Target, an HPt domain-containing protein from an unclassified Duganella: MATPVDPAFHDRLQVLRDKYAASVPERMAAIRDALVLCQGSLIPSHIEQLHHALHSVAGSAGSFGLAPLGDEARRIEQMVRGVLEAGAPWFGIEAAIHTLLQWADKDFGAGKIAAHD

Starting design, a 78-residue minibinder: MDDIRILLSLLRDVVPDPFVLEFLQIFIDYIPDPEAAAYLRRLLRQARSEGRSEEERRFILRRIARRLIRAFRRQERQ

In silico complex, binder last:
């Protein structure tokens, strides 16, 4: 016996996945807004806000069938954590985020997600 | 995707996100053991309460996920 066989269980999960996908533009906007703060002043509180926004996607998207989005958010989150915790250079993080935002805009601006190649 | 695999991913890196909370609620609603369900509902209420830090909420959510995994794996073997 696997997880519940009640079709309502799987229907409820699918509804939740659809709602999560609809929230992706707002999540990307939070990442963009935090990046703008960092661009204005690269201070720990702004970098922590950026980390939080990325972590939120990294820690949730895979649960809702958006593993490629979650994996990319985690990759960038790890770069940002290196800046905060290890003094790693900021180098490359802006470009990585711009790539993420552009990709997400193409796939989620219409409420859709393409599989990552 | 295996629903248990999804719960396992929460153990690695869970965030106190409204969608994650609702996800866990759905699983709790389908636990056949009423004592286990009641316990997990209480934990979920604690994770939602005001005044807890994000770290405390993450700890509670991981605890819920671990208990759900055990409950569904035990049920699977029976």
């Amino acid at each position: 016996m696997a997880t519940p066989v009640d079709p309502a269980f799987h229907d409820r999960l699918q509804v939740l996945r659809d709602k999560y996908a609809a929230s992706v533009p707002e999540r990307m906007a939070a990442i963009r807004d935090a990046l703008v703060l960092c661009q204005g002043s690269l201070i720990p509180s702004h970098i922590e806000q950026l980390h939080h926004a990325l972590h939120s996607v990294a820690g949730s998207a895979g649960s809702f069938g958006l593993a490629p989005l979650g994996d990319e958010a985690r990759r960038i989150e790890q770069m940002v954590r290196g800046v905060l915790e290890a003094g790693a250079p900021w180098f490359g993080i802006e470009a990585a985020i711009h790539t993420l935002l552009q990709w997400a805009d193409k796939d989620f601006g219409a409420g859709k997600i393409a599989a990552h190649d | 995707m295996d629903d248990i695999r999804i719960l396992l991913s929460l153990l690695r890196d869970v965030v106190p996100d409204p969608f994650v909370l609702e996800f866990l609620q759905i699983f709790i609603d389908y636990i056949p053991d009423p004592e286990a369900a009641a316990y997990l509902r209480r934990l979920l209420r604690q994770a939602r309460s005001e005044g807890r830090s994000e770290e405390e909420r993450r700890f509670i959510l991981r605890r819920i996920a671990r208990r759900l995994i055990r409950a569904f794996r035990r049920q699977e073997r029976q």

The site is largely helical. Target Phe9, Leu13, Leu16 and Phe64 form a hydrophobic surface that receives binder helix 2. Around it, target Arg12, Arg17, Arg27 and Arg74 pair with binder Asp29, Asp3, Asp17 and Asp13, respectively, while binder helix 4 reaches the target's N-terminal loop.

All structures here are computational predictions, and each outcome is calculated from the modelled interface rather than measured. Every variant is compared with the parent sequence, meaning the best design at that point.

## Variant 1: Y30M

With Y30M, computed binding goes down. Binder Tyr30, in helix 2, lies against target Pro4, Asp6 and Phe9. Methionine keeps the last two but loses the proline, and elsewhere binder Asp3 loses its salt bridge to target Arg17. A broad aromatic ring probably covers this corner better than a narrow, flexible chain. The starting design remains the parent sequence.

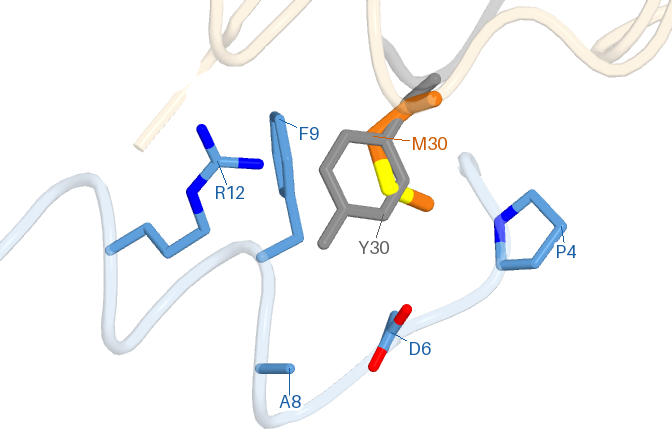
Y30M beside target Pro4, Asp6 and Phe9, with the old side chain in gray, the new one in orange and target residues in blue. Only one of the repeated predictions is pictured each time, with dashes for its possible hydrogen bonds; the text goes by what most predictions agree on, which may be fewer bonds.

## Variant 2: V20I

V20I is predicted to be advantageous. In binder helix 2, Val20 contacts only target Ser60, whereas isoleucine also reaches target Phe64. One extra carbon preserves the branched, nonpolar character and appears to close a small gap beside the aromatic ring. V20I is carried forward.

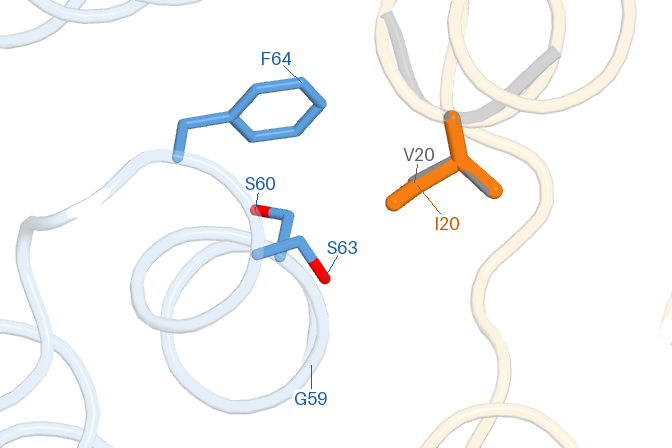
V20I with target Ser60, Ser63 and Phe64.

## Variant 3: D17I+R58M

Predicted affinity decreases sharply with D17I+R58M. Asp17, in the binder loop before helix 2, forms a salt bridge with target Arg27, and binder Arg58 in helix 4 grazes target His55. Neither replacement holds a consistent contact, and binder Val15 trades target His55 and Ser56 for Phe64. Losing the charge pair is a plausible cause, although the two substitutions cannot be separated. Both are dropped.

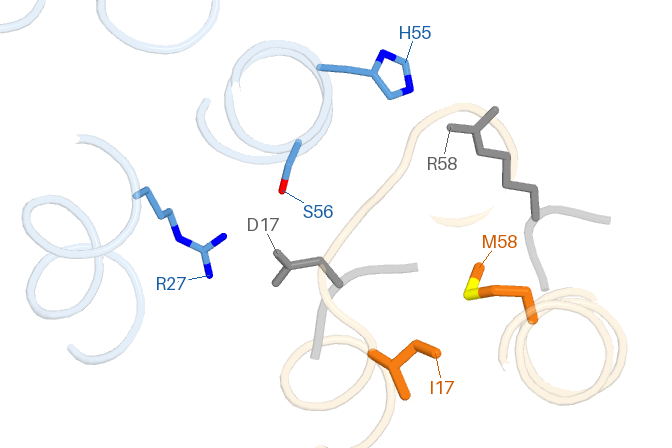
D17I+R58M with target Arg27, His55 and Ser56.

## Variant 4: D3H+R70E

D3H+R70E leaves computed binding about the same. In binder helix 1, position 3 exchanges a contact with target Thr3 for one with Phe9. Binder position 70, in helix 4, has no regular partner on the target with either charge. Exchanging one peripheral contact for another seems to matter little, and the parent sequence is kept.

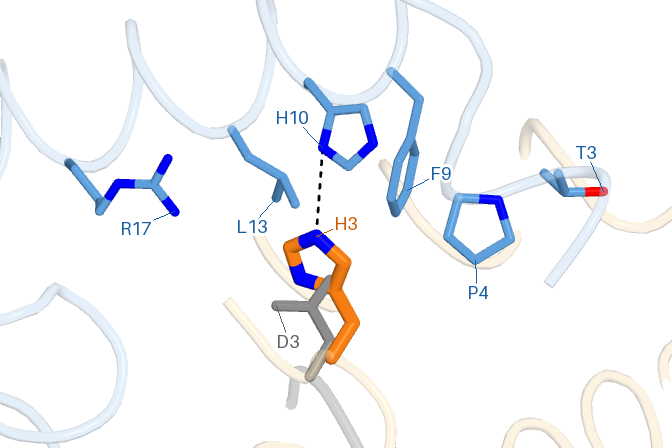
D3H with target Thr3, Phe9 and Arg17.

## Variant 5: L7W+R58M

The calculation disfavors L7W+R58M. Neither leucine nor tryptophan at binder position 7, in helix 1, engages the target, so the added bulk brings no new contact. Binder Met58 again gives up the arginine's light touch on target His55, and binder Val15 again loses target Ser56. That recurrence suggests Arg58 helps position the binder loop, though the tryptophan may carry its own cost. Neither is retained.

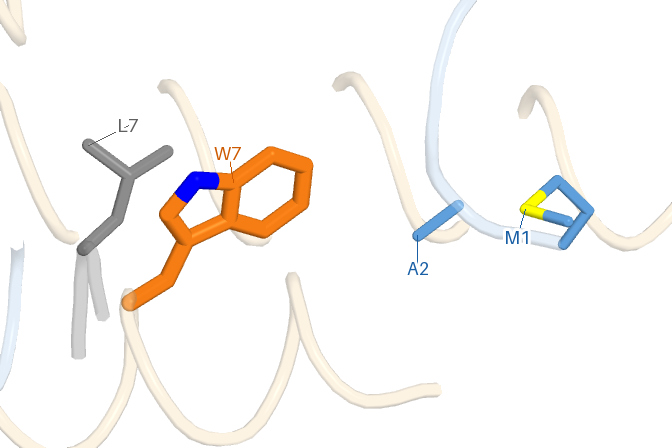
L7W with target Met1 and Ala2.

## Variant 6: D3H+F23Y+F72M+E76A

With D3H+F23Y+F72M+E76A, the modelled interaction gets stronger. Binder His3 keeps the aspartate's contact with target Thr3, and Tyr23 in helix 2 rests against target Leu13 and Phe64, as phenylalanine does. In binder helix 4, position 72 moves from target Pro4 to Ala2. Binder Ala76 gives up the glutamate's hydrogen bond to the backbone of target Met1 and only brushes Ala2.

These contacts do not explain the gain, and no single substitution can take the credit. All four enter the parent sequence.

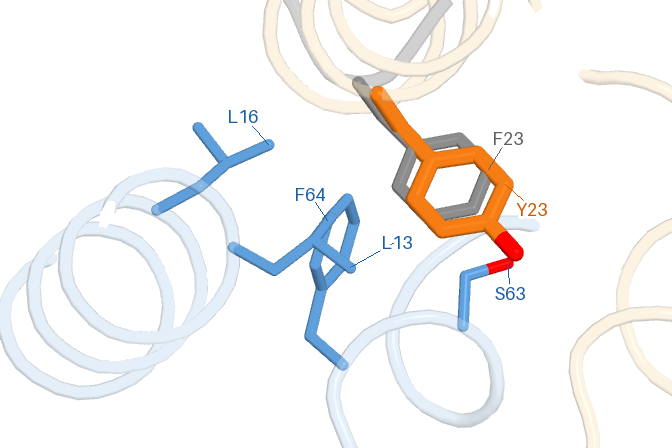
F23Y among target Leu13, Leu16 and Phe64.

## Variant 7: D13G+E22I+Y23F+F27P

D13G+E22I+Y23F+F27P is predicted to be severely damaging. Glycine removes the hydrogen bond to target His55 and the salt bridge to target Arg74 made by binder loop residue Asp13. In binder helix 2, Ile22 stays against target Leu16 but cannot replace the glutamate's pairing with Arg12, while Phe23 keeps the tyrosine's partners and adds target Leu16.

Binder Pro27 still meets target Phe9, but proline lacks the backbone NH needed within a helix. Lost polar contacts and helix strain may both contribute, and the set is discarded.

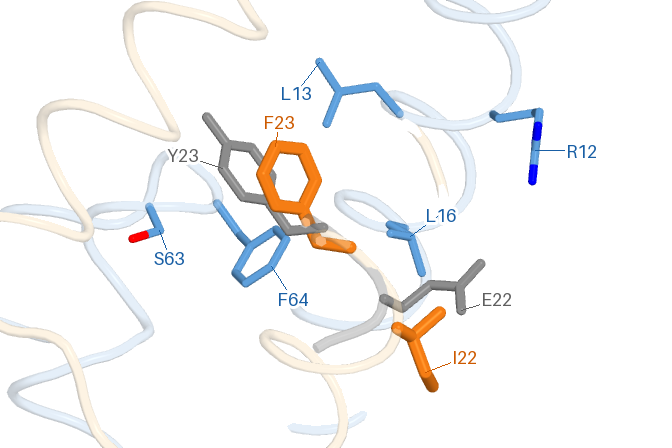
Y23F+E22I with target Arg12, Leu13, Leu16 and Phe64.

## Variant 8: D2M

D2M lowers predicted affinity. Asp2, in the binder's N-terminal loop, touches target Met1, whereas methionine finds no lasting partner. That small loss may account for the result, and it illustrates that a more hydrophobic side chain need not make more contact. Binder Asp2 stays.

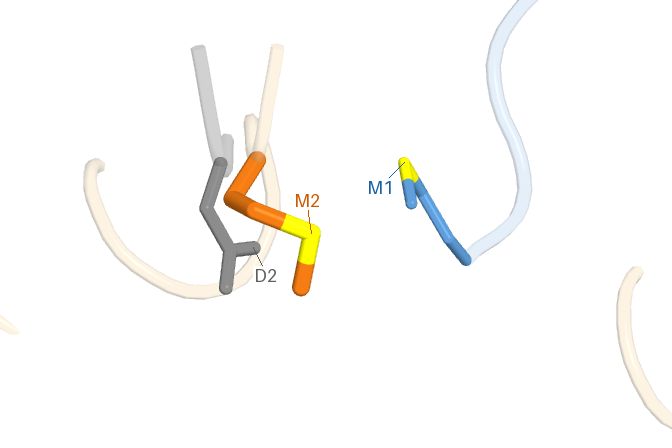
D2M near target Met1.

## Variant 9: D2E+L10V+D13E+V15K

Computed binding falls steeply for D2E+L10V+D13E+V15K. Binder position 2 leaves target Met1 for faint contacts with Arg17 and Ser63, and Val10 in helix 1 loses the leucine's slight reach to target Gly59 and Ser63. In the binder loop, Glu13 keeps the hydrogen bond to target His55 but not the salt bridge to Arg74, and Lys15 loses the valine's fit against target His55 and Gly59.

Conserving a charge evidently does not guarantee its pairing. A lysine may also be unwelcome near the target's arginines. The parent sequence is unchanged.

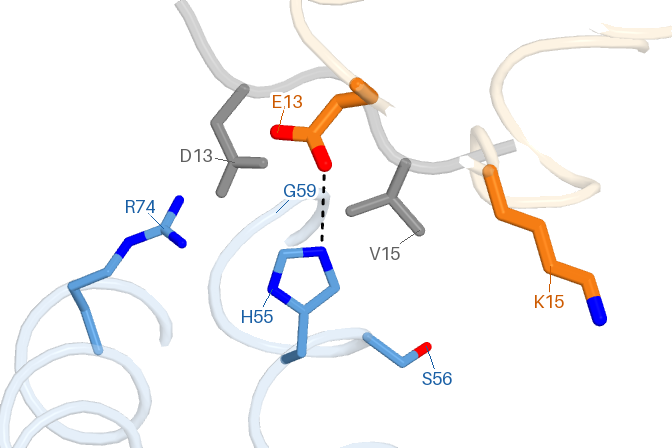
D13E+V15K with target His55, Gly59 and Arg74.

## Variant 10: D17L+M72L

The modelled interaction gets weaker with D17L+M72L. Binder Leu17 can form neither the aspartate's salt bridge to target Arg27 nor its hydrogen bond to Ser56. Binder Leu72 only skims the target's first three residues, where methionine sits against Ala2. The binder also moves on the site, and its Asp13 parts from target His55 and Arg74. As in variant 3, a nonpolar residue at binder position 17 accompanies disturbed loop contacts, suggesting that aspartate anchors this loop. Neither substitution is kept.

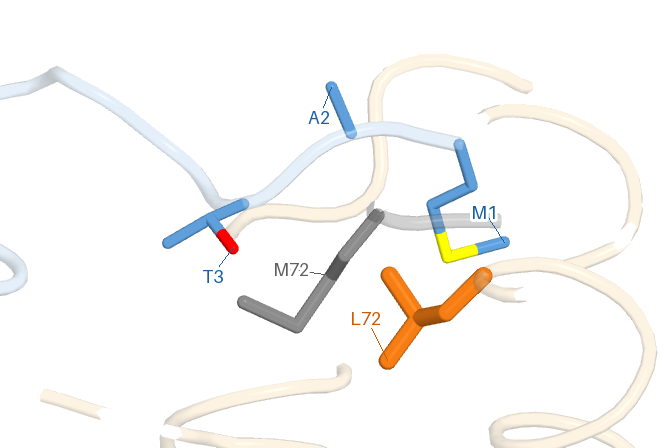
M72L with target Met1, Ala2 and Thr3.

## Variant 11: I26E

I26E is strongly disfavored by the calculation. Binder Ile26, in helix 2, nestles among target Phe9, Arg12, Leu13 and Leu16. Glutamate gains a salt bridge to that arginine but loses the phenylalanine and Leu16, while binder Glu22 and Asp29 both lose their own bridges to it. The new charge apparently competes for a partner already engaged, at the expense of hydrophobic packing. Isoleucine remains.

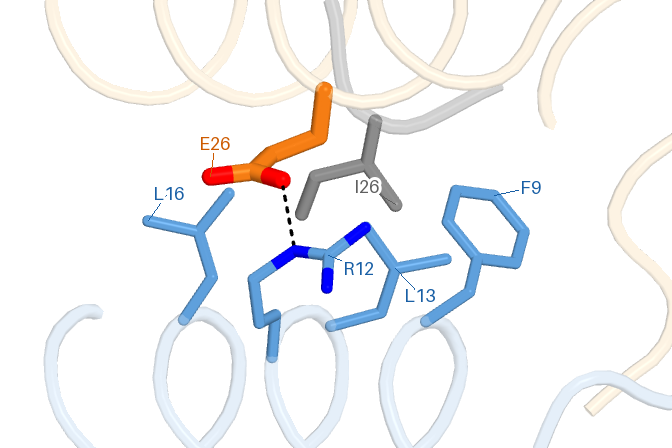
I26E among target Phe9, Arg12, Leu13 and Leu16.

## Variant 12: D13K+I20A+E22Y+I26F

D13K+I20A+E22Y+I26F brings a large decrease in predicted affinity, and the binder docks differently. Its position 13, now reversed in charge, leaves target His55 and Arg74 for Ser63, and its Ala20 no longer reaches target Ser60 or Phe64. Binder Tyr22 grazes target Lys19 in place of Arg12 and Leu16, while binder Phe26 keeps target Arg12 and Leu16 but loses Phe9 and Leu13. Charge repulsion and a poorer shape match are both plausible, but the rearrangement obscures individual effects. None is adopted.

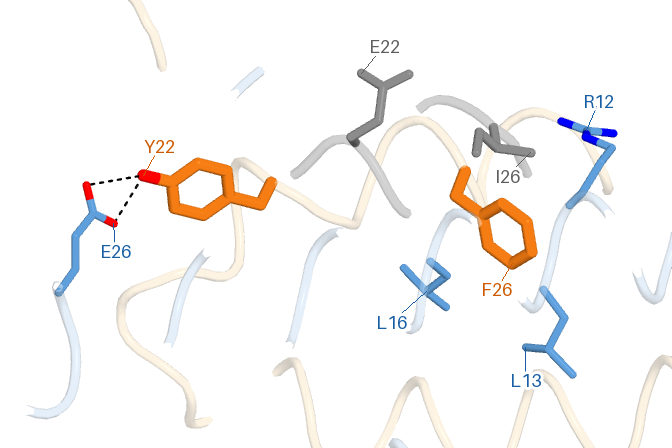
I26F+E22Y with target Arg12, Leu13 and Leu16, the old binder laid onto the new pose.

## Variant 13: D2Y+F27R+Y30R+M72F

With D2Y+F27R+Y30R+M72F, computed binding goes far down. Binder Tyr2 and Phe72 lose their predecessors' contacts with target Met1 and Ala2, and the binder sits somewhat displaced. Both new arginines still touch target Phe9, but binder Arg30 lacks the tyrosine's hydrogen bond to that residue's backbone and its contacts with target Pro4, Asp6 and Arg12. Positive charges probably suit this hydrophobic, arginine-bordered patch poorly. The parent sequence stands.

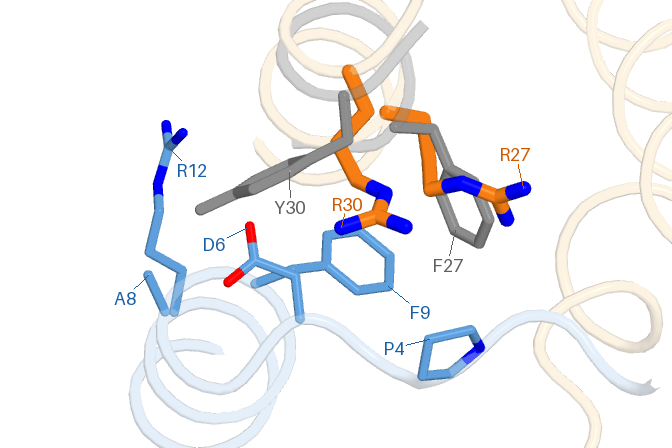
Y30R+F27R with target Pro4, Asp6, Phe9 and Arg12.

## Variant 14: F19H+F27M

Predicted affinity increases with F19H+F27M, both in binder helix 2. His19 retains the phenylalanine's contacts with target Leu16, Lys19, Tyr20 and Phe64, loses Ser23, and adds a hydrogen bond to target Arg27. Binder Met27 preserves the contact with target Phe9, and binder Glu22 switches its salt bridge from target Arg12 to Lys19.

Histidine may suit the edge of the hydrophobic surface because it combines a flat ring with a nitrogen that can accept a hydrogen bond, though its effect is not isolated. Both substitutions are carried forward.

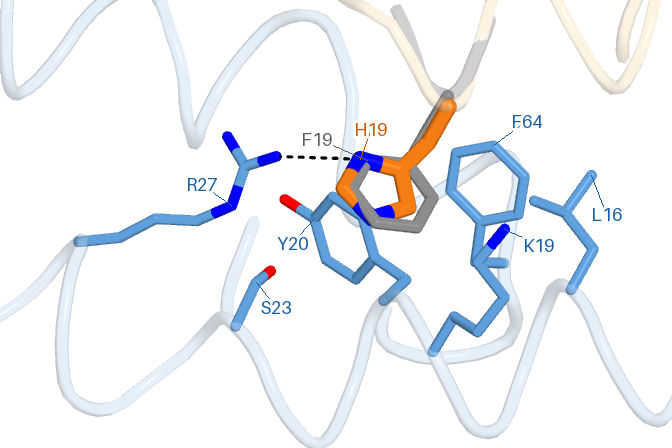
F19H with target Leu16, Lys19, Tyr20, Arg27 and Phe64.

## Variant 15: L10R+D13T+H19R+M27W

The calculation heavily disfavors L10R+D13T+H19R+M27W. The binder cannot be placed reliably, so its new contacts are unknown. In the parent sequence, Leu10 brushes target Ser63, Asp13 holds target His55 and Arg74, His19 bonds to target Arg27, and Met27 meets target Phe9. Adding two arginines and removing an aspartate could cause repulsion at this basic site, but that remains conjecture. The variant is set aside.

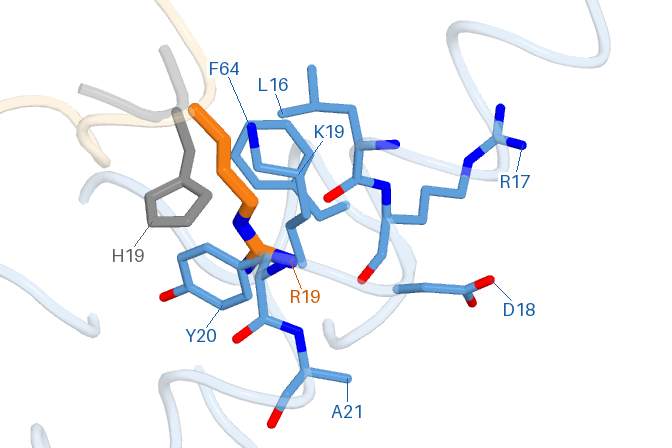
H19R with target Leu16, Lys19, Tyr20 and Phe64, the variant laid onto the earlier design's pose.

## Variant 16: M1P

M1P is predicted to be tolerated, with essentially no change. Binder Met1 lies against target Arg17 and Phe64, whereas proline only just reaches the arginine. Elsewhere, binder Ala76 gains a contact with target Met1. These terminal contacts may be minor or may offset one another. The substitution is not taken up.

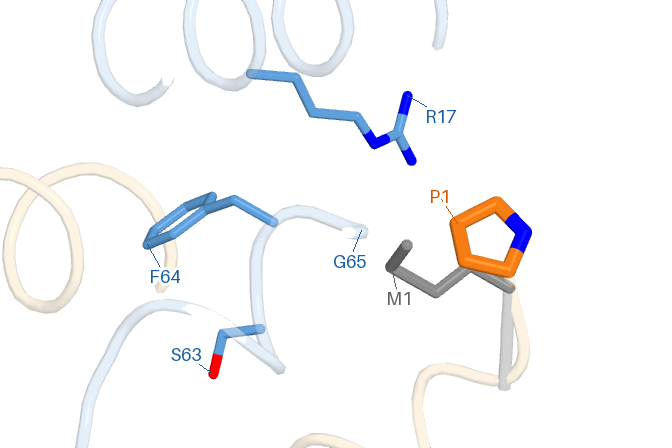
M1P near target Arg17 and Phe64.

## What the predictions favor

The best design overall is variant 14, which carries D3H+F19H+V20I+F23Y+F27M+F72M+E76A. Its computed binding is much stronger than that of the starting design, and its interface is predicted with confidence.

Final sequence: MDHIRILLSLLRDVVPDPHILEYLQIMIDYIPDPEAAAYLRRLLRQARSEGRSEEERRFILRRIARRLIRAMRRQARQ

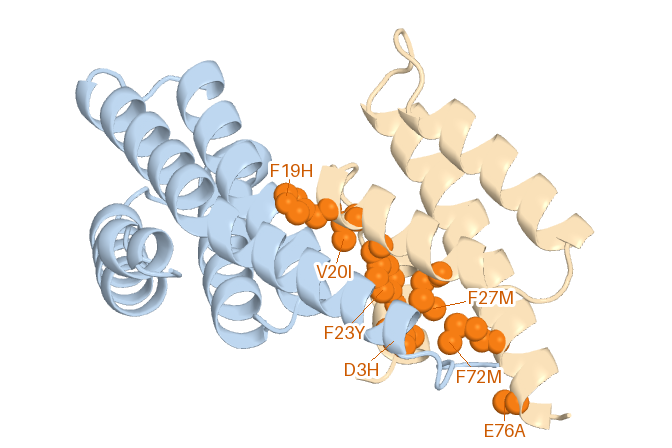
The whole final complex, with the target in pale blue, the binder in pale orange and side chains that differ from the start as orange spheres.

The predictions favor a binder whose helix 2 presents a closely fitted nonpolar face to target Phe9, Leu13, Leu16 and Phe64. Single substitutions support isoleucine at binder positions 20 and 26 and tyrosine at 30. An aromatic ring at 23, histidine at 19 and methionine at 27 complete that face, although their support comes from combined changes.

Around this core, the favored designs meet the target's positive charges with acids: binder Asp13 with target Arg74, Asp17 with Arg27, Glu22 with Lys19 or Arg12, and Asp29 with Arg12. They also keep the small, nonpolar binder Val15 against target His55 and Gly59.

The calculations argue against putting a charge at binder position 26, or methionine at 2 or 30. With less certainty about individual causes, they also disfavor replacing the loop aspartates at 13 and 17, placing proline within helix 2, and adding lysine or arginine opposite this already basic site.